Changing a minibinder for a Roadblock/LC7 protein

The target is a Roadblock/LC7 domain-containing protein from Nonomuraea.

Target sequence: MDNLKQGALGIDLMISELVDADPGITHAAVISTDGRPLATTLHLAPGRAELLASYACELLKLAWGAATGFNAGSAHQVMIEMGGGVLITQTINDHLGLAVLADPECDLGNVAWHITHVANEVRQTVTPDVQKALHATRFR

Starting binder: SDDEIEDIFKKVKKKVAEFIKRMTGNPDIRIPIDVEIDEGGHLYIYVTVYDPKDEKKKKKKKKKKED

The two are predicted to dock like this:
């Protein structure tokens, strides 16, 4: 396994640890700003991951537009509270986002803390080469 | 601008409704939007989906904040 694949596996481990660390968090994914899931936690079916990534990306794009209208420095997060759970989509950098699914009765403060921590770790881990590895579908 | 923000929120509501329909079915829902900007200039968007079947459980969330 080369160094680029090791960096990509590190991101998979970081989002898996997010789910393990917070009992309210059920699934997580790192997504691209072009609407594709780049890394997902276990038990998130590929079709569901694609759907989640597509909608999370669109929501983040709209949030960036809103940031301009509010004279905010950046779009950081979109949180959607539903009866069946919570969707949190958070910016990692210009190319990546983090999408998190949580239980409806989760502790939102704890969830937010863990999301911020992991998003920062992923941002520090992603180099241009690691980002390319995340986008590449190589199964050798 | 303020007109651009209103248009963006309309699009956010539309996308949230599509997401709910695709992931959970097609409930009749209300989707209020709130925003917050922190001291670092980071924008947060809070979207709440009101499903008639789940209204009782959403009120428990407010009660929990009283602690």
């Amino acid at each position: 396994m080369d160094n680029l694949k090791q960096g990509a596996l590190g991101i998979d481990l970081m989002i898996s640890e997010l789910v393990d660390a917070d009992p309210g968090i059920t699934h997580a994914a790192v997504i691209s700003t072009d609407g594709r899931p780049l890394a997902t936690t276990l038990h998130l079916a590929p079709g569901r991951a694609e759907l989640l990534a597509s909608y999370a990306c669109e929501l983040l794009k709209l949030a960036w537009g809103a940031a301009t209208g509010f004279n905010a420095g950046s779009a950081h997060q979109v949180m959607i509270e539903m009866g069946g759970g919570v969707l949190i989509t958070q910016t990692i950098n210009d190319h990546l986002g983090l999408a998190v699914l949580a239980d409806p009765e989760c502790d939102l403060g704890n969830v937010a803390w863990h999301i911020t921590h992991v998003a920062n770790e992923v941002r520090q881990t992603v180099t241009p080469d690691v980002q390319k590895a995340l986008h590449a579908t190589r199964f050798r | 601008s303020d007109d651009e923000i209103e248009d963006i929120f309309k699009k956010v509501k539309k996308k949230v409704a599509e997401f709910i329909k695709r992931m959970t079915g097609n409930p009749d829902i209300r989707i209020p939007i709130d925003v917050e900007i922190d001291e670092g200039g980071h924008l947060y968007i809070y979207v709440t989906v009101y499903d008639p079947k789940d209204e009782k459980k959403k009120k428990k969330k407010k009660k929990k904040k009283e602690d």

Every structure and binding effect here is computed, and none has been measured.

Round 1 changes the binder's Ile8 to Leu, His42 to Ser and Ile45 to Gln. Ile8, in the first helix, touches the target's Leu62, Gly65 and Ala66. On the second strand, His42 meets target His76, and Ile45 meets Ala63 and Val78. The variant is predicted to engage the target less strongly than the starting design, which remains the running best. No reliable bound structure emerges. Putting polar glutamine against nonpolar side chains is one plausible cause.

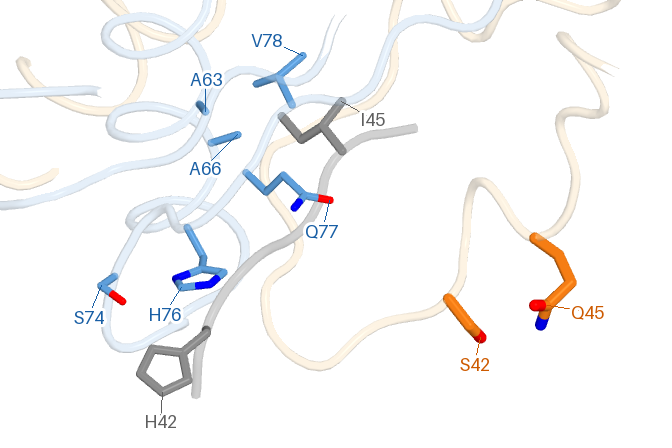
Ile45 to Gln and His42 to Ser, overlaid on the earlier pose near target Ala63, His76 and Val78, with old side chains gray, new ones orange and target residues blue. Only one of the repeated predictions is pictured each time, with dashes for its possible hydrogen bonds; the description keeps to bonds found in a majority of the models.

Round 2 changes Phe19 to Trp and Tyr44 to Phe. Helical Phe19 lies against the target's Leu52, Tyr55, Met82 and Leu87, and strand residue Tyr44 against His76 and Gln77. According to the prediction, the variant binds about as well as the running best, so neither change stays. Trp19 retains only Tyr55 and Phe44 only Gln77, suggesting that the lost contacts are dispensable or offset by shifts elsewhere.

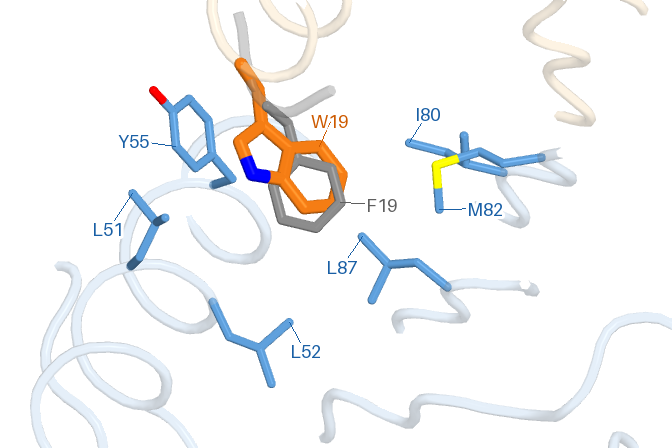
Phe19 to Trp beside target Leu52, Tyr55, Met82 and Leu87.

Round 3 changes Asp54 to Glu and Lys64 to Tyr, both in the binder's second helix and neither in steady contact with the target. The modelled complex forms about as readily, and the running best stands. The new side chains make no lasting contact either, which probably explains why.

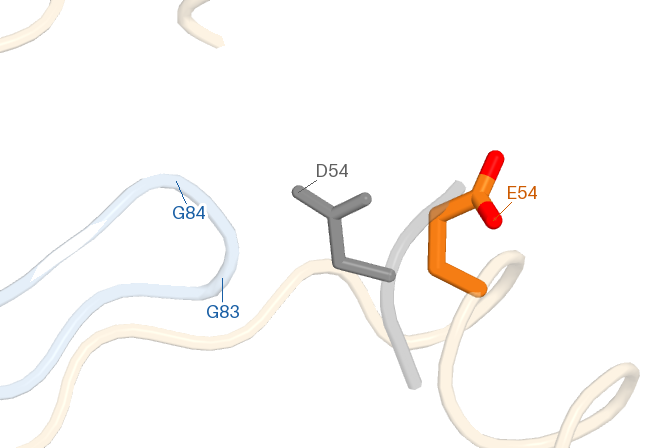
Asp54 to Glu, with target Gly83 and Gly84.

Round 4 changes Gly41 to Asp and His42 to Arg, at the start of the second strand. Gly41 forms backbone hydrogen bonds with the target's loop residues Gly73 and Ser74, while His42 touches His76. The pair seems to enhance predicted affinity greatly and becomes the running best. Asp41 keeps the backbone pairing, rests against Ala72 and Gly73, and adds a hydrogen bond to the Gly73 backbone. Arg42 still meets His76, and binder Leu43 now reaches Phe70 and Ala72. A better anchored strand end may explain the gain, though the credit can't be divided.

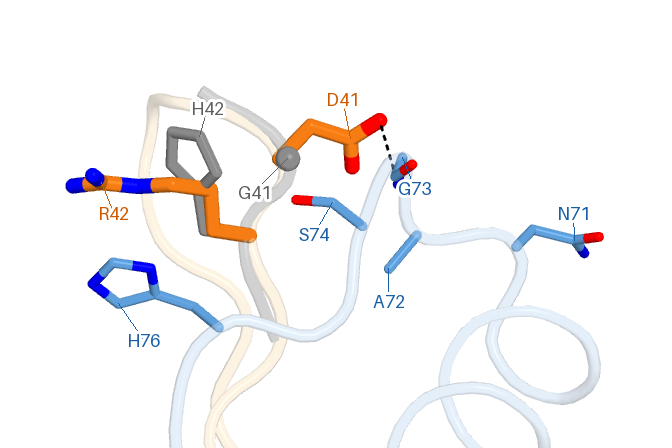
Gly41 to Asp and His42 to Arg along target Asn71, Ala72, Gly73, Ser74 and His76.

Round 5 changes Tyr44 to Asp and Thr48 to Asn on the same strand. Tyr44 covers the target's His76 and Gln77, and Thr48 only grazes Glu81. Predicted affinity drops sharply, and both changes are discarded. The complex has no dependable structure. Aspartate and asparagine both tend to be poor strand formers, so together they may unsettle the edge that pairs with the target.

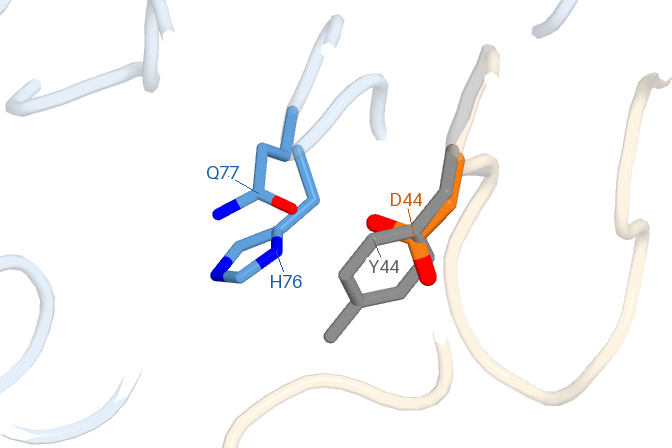
Tyr44 to Asp next to target His76 and Gln77.

Round 6 changes Ile8 to Val, Phe19 to Ile and Ile45 to Leu. In the running best, Ile8 touches the target's Leu62, Gly65 and Ala66, Phe19 touches Tyr55 and Leu87, and Ile45 touches Ala63 and Val78. The variant engages the target more strongly in the model, and all three changes carry forward. Val8 now meets Gly69 and Phe70, Ile19 meets Glu58 and Leu59, and Leu45 keeps Val78 and the strand pairing. Binder Lys15 and Val16 also settle onto target Leu62. The smaller helix side chains may let the two helices fit together better, but no change is tested alone.

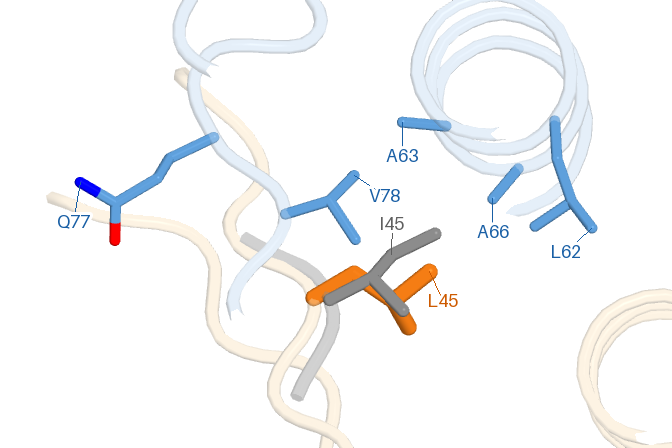
Ile45 to Leu among target Leu62, Ala63, Ala66, Gln77 and Val78.

Round 7 changes Met23 to Leu and Leu45 back to Ile. Met23, on the first helix, spans the target's Tyr55 and Met82, and Leu45 touches Val78. According to the prediction, this variant binds worse than the running best, so it is dropped. Ile45 regains Ala63, while Leu23 holds Tyr55 but loses Met82. Methionine's longer reach may matter, or leucine may simply fit position 45 better.

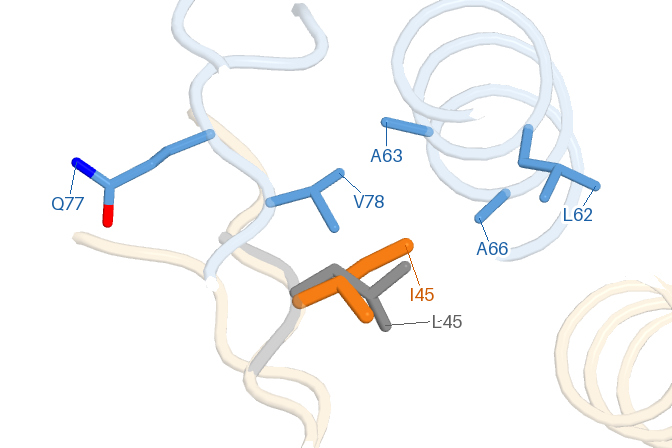
Leu45 to Ile near target Ala63 and Val78.

Round 8 changes Val47 to Phe and Val49 to Leu. These strand residues touch the target's Ile80 and Met82 respectively, and their backbones pair with its strand. The modelled complex forms much less readily, and the valines stay. The pairing survives, with Phe47 also reaching Val78 and Leu49 reaching Ile80. The contacts show no obvious loss, though the extra bulk could strain a snug interface.

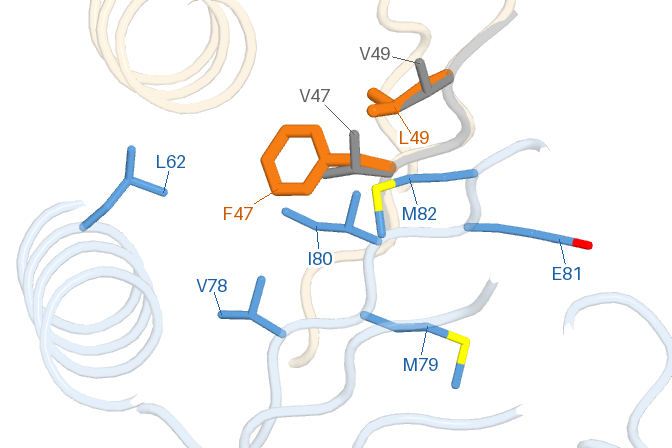
Val47 to Phe and Val49 to Leu against target Val78, Ile80 and Met82.

Round 9 changes Phe9 to Met, Tyr44 to Arg and Leu45 to Phe. Phe9, on the first helix, meets the target's Phe70, Tyr44 meets His76 and Gln77, and Leu45 meets Val78. The changes seem to diminish predicted affinity severely, and none is kept. With no trustworthy bound structure, the cause is uncertain. Losing the aromatic partner for Phe70 and crowding position 45 are both candidates.

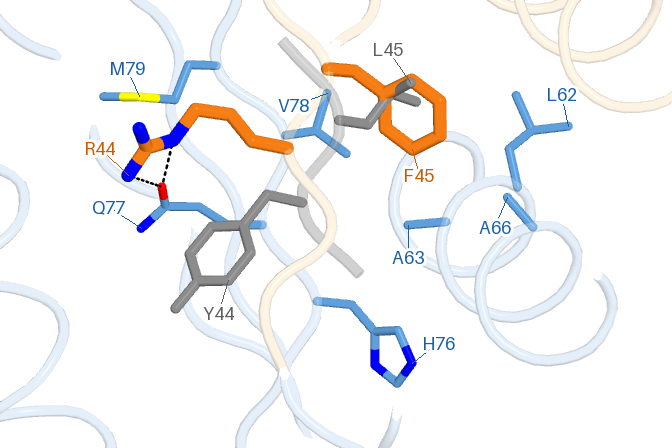
Leu45 to Phe and Tyr44 to Arg near target Ala63, His76, Gln77 and Val78.

Round 10 changes Phe9 to His, Lys15 to Thr and Arg22 to Leu, all in the first helix. Phe9 touches the target's Phe70, Lys15 lies against Leu62, and Arg22 forms a salt bridge with Glu58. Computed affinity falls steeply, leaving the running best in place. His9 and Thr15 keep the same partners, while Leu22 turns to Tyr55. Binder Val12, Val16 and Ile19 each lose a contact with the target's helix. That rearrangement, or the more polar ring at position 9, could be responsible.

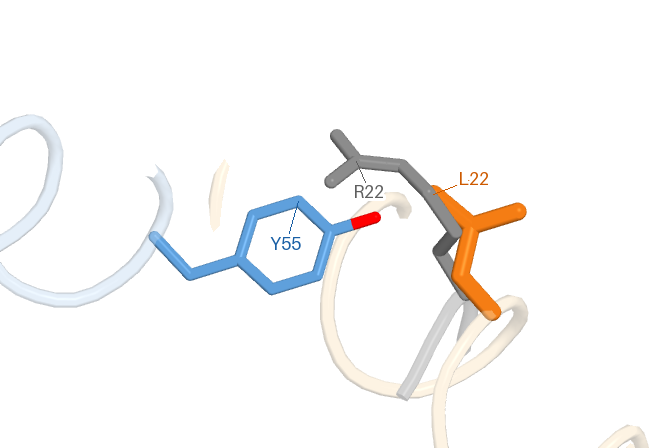
Arg22 to Leu beside target Tyr55, with the old binder overlaid on the new pose.

Round 11 changes Asp41 to Met and Tyr44 to Thr. Asp41 rests on the target's Ala72 and Gly73 and hydrogen bonds to the loop's backbone, while Tyr44 touches His76 and Gln77. The variant is predicted to engage the target far less strongly and is set aside. No convincing complex results. A long, greasy methionine may suit the loop's polar backbone poorly, although Thr44 could contribute too.

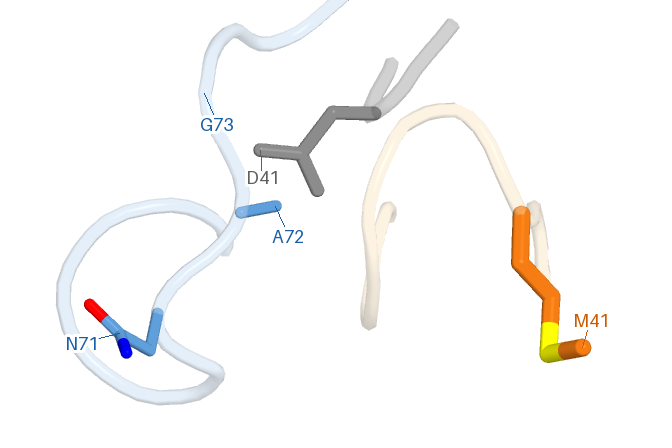
Asp41 to Met, overlaid on the earlier pose by target Asn71, Ala72 and Gly73.

Round 12 changes only Val12 to Thr, where the first helix touches the target's Ala66. According to the prediction, the variant binds better, and it becomes the running best. Threonine resembles valine in shape, with a hydroxyl replacing a methyl. It merely brushes Leu62 and Ala66, so the contacts don't explain the improvement.

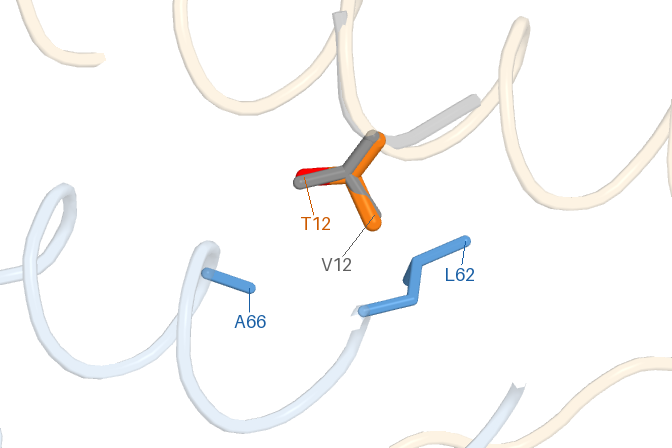
Val12 to Thr facing target Leu62 and Ala66.

Round 13 changes Tyr44 to Asn, replacing the ring that lies on the target's His76 and Gln77. The modelled complex forms about as readily, and Tyr44 stays. Asn44 hydrogen bonds to His76 and the Gln77 backbone, while binder Leu43 loses its backbone bond to Gln77 and Asp41 its packing against Gly73. These gains and losses may cancel, and an aromatic ring appears optional here.

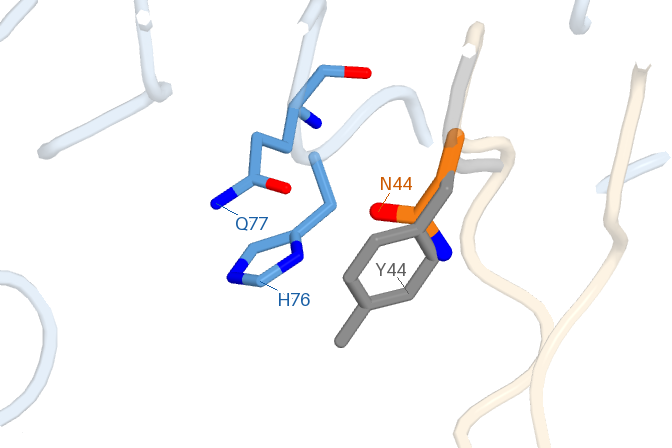
Tyr44 to Asn beside target His76 and Gln77.

Round 14 changes Arg22 to Lys and Leu45 to Val. Arg22 forms the salt bridge with the target's Glu58, and Leu45 touches Val78. The pair seems to diminish predicted affinity greatly and is not kept. Lys22 gives up the bridge and only skims Tyr55. Val45 preserves the strand pairing and the Val78 contact, but may fill the space less completely.

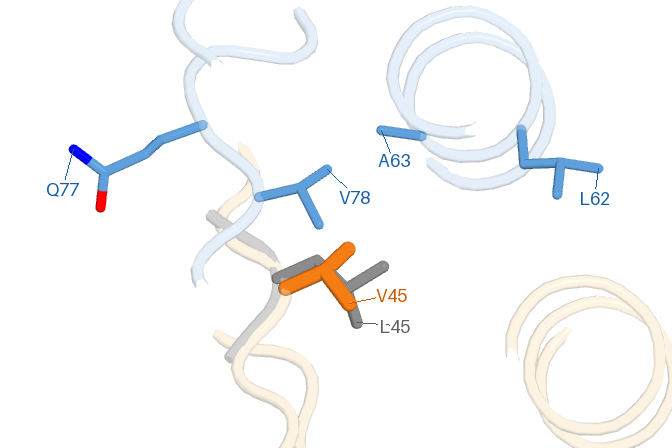
Leu45 to Val near target Leu62, Ala63, Gln77 and Val78.

Round 15 changes Arg22 to Lys alone, again replacing the partner of the target's Glu58. Predicted affinity is essentially flat, so Arg22 remains. As before, Lys22 loses the salt bridge and just brushes Tyr55. The bridge therefore looks dispensable, which points to Val45 as the main cause of the previous round's drop.

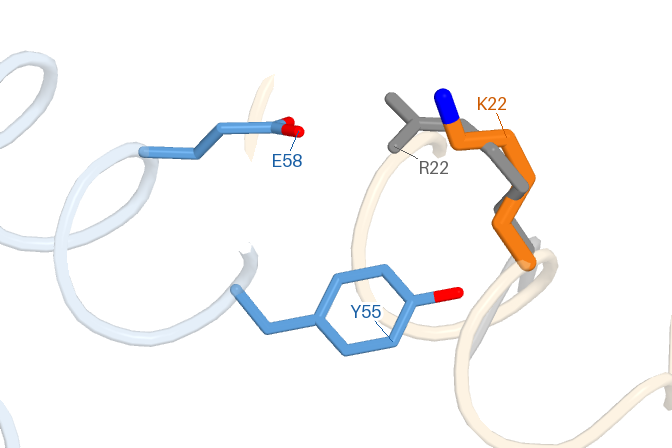
Arg22 to Lys near target Tyr55 and Glu58.

Round 16 changes Arg22 to Lys, Ile33 to Leu and Tyr44 to Asn. Arg22 pairs with the target's Glu58, Tyr44 touches His76 and Gln77, and Ile33, in the first strand, has no steady target contact. The variant is expected to engage the target about as strongly as the running best, which stands. This time Lys22 does bridge to Glu58. Asn44 touches His76 and bonds to the Gln77 backbone, and Leu33 stays out of the interface. Changes tolerated separately at 22 and 44 seem tolerable together.

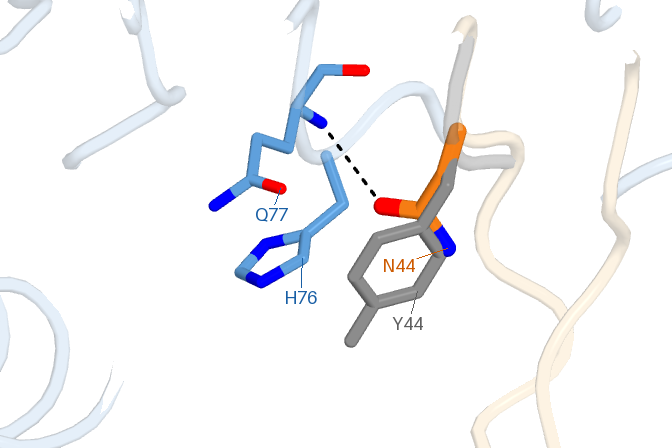
Tyr44 to Asn, shown with target His76 and Gln77.

Round 17 changes Val8 to Arg, Phe9 to Lys and Ile37 to Thr. Val8 touches the target's Gly69 and Phe70, Phe9 also touches Phe70, and Ile37, in the first strand, meets Ala72. According to the prediction, the variant binds far worse, and it is discarded. No reliable pose is found. All three changes bring charged or polar groups to a nonpolar patch, probably making it costly to bury.

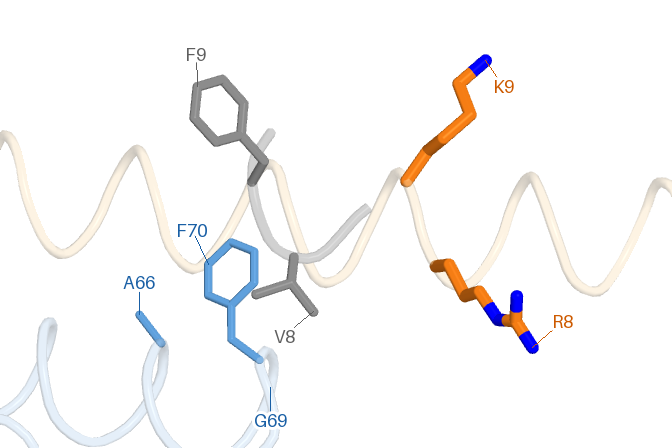
Val8 to Arg and Phe9 to Lys, overlaid on the earlier pose by target Ala66, Gly69 and Phe70.

Round 18 changes the binder's Ile20 to Val and Lys58 to Ala. Ile20, in the first helix, touches target Ile80, while Lys58, in the second, has no steady contact. The modelled complex forms about as readily, so neither change is adopted. Val20 still reaches Ile80 and Ala58 remains uninvolved, which likely accounts for the similar result.

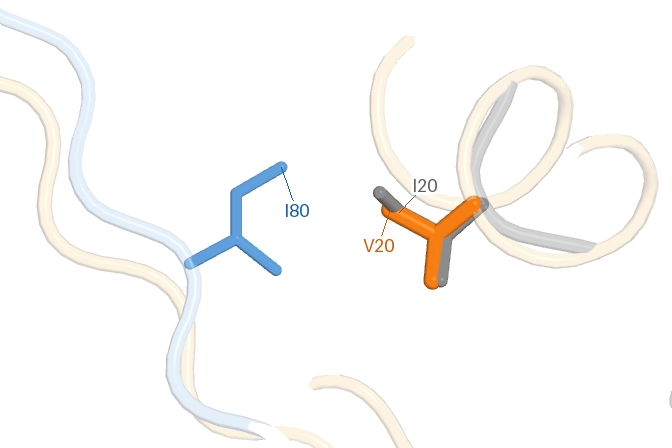
Ile20 to Val against target Ile80.

Round 19 changes Ile19 to Lys and Asp41 to Ser. Ile19 touches the target's Glu58 and Leu59, and Asp41 rests on Ala72 and Gly73. The pair seems to diminish predicted affinity, and the running best stays. Lys19 forms a salt bridge with Glu58 and touches Leu62 but leaves Leu59. Binder Arg22 loses its own bridge, and Val16 and Ile20 lose their contacts. Ser41 keeps the hydrogen bonds without the packing. The new charge pair apparently fails to repay the looser fit at the two sites.

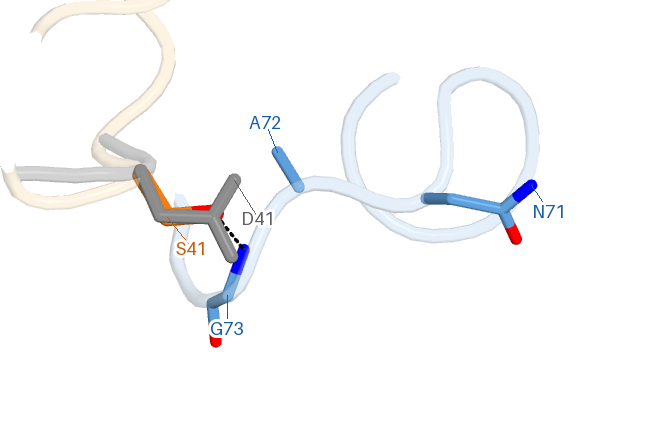
Asp41 to Ser beside target Asn71, Ala72 and Gly73.

The best design overall comes from round 12. It carries Val8, Thr12, Ile19, Asp41, Arg42 and Leu45, has a confidently modelled interface, and is predicted to bind far better than the starting design.

Final binder: SDDEIEDVFKKTKKKVAEIIKRMTGNPDIRIPIDVEIDEGDRLYLYVTVYDPKDEKKKKKKKKKKED

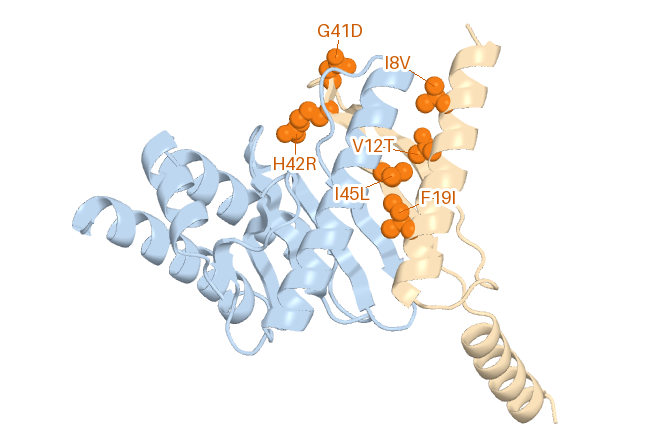
The whole final complex, with the target pale blue, the binder pale orange and the side chains that differ from the start as orange spheres.

The predictions favor a binder whose strand, from position 41 to 49, pairs with the target's backbone from Gly73 to Glu81. Asp41 with Arg42 is the preferred combination at the loop. Nonpolar side chains of moderate size suit the strand's packing face: Leu43 against target Ala66, Ala67 and Phe70, Leu45 against Val78, and valines at 47 and 49 against Ile80 and Met82. Position 44 accepts either tyrosine or asparagine.

On the binder's helix, the predictions favor Val8 and Phe9 around target Phe70, Thr12 near Leu62 and Ala66, Ile19 against Leu59, and Met23 across Tyr55 and Met82. The salt bridge from position 22 to target Glu58 appears optional. They disfavor charges around Phe70, extra bulk at 47 and 49 together, and valine at 45. Variants with glutamine or phenylalanine at 45, or methionine at 41, also fare poorly, though always alongside other changes.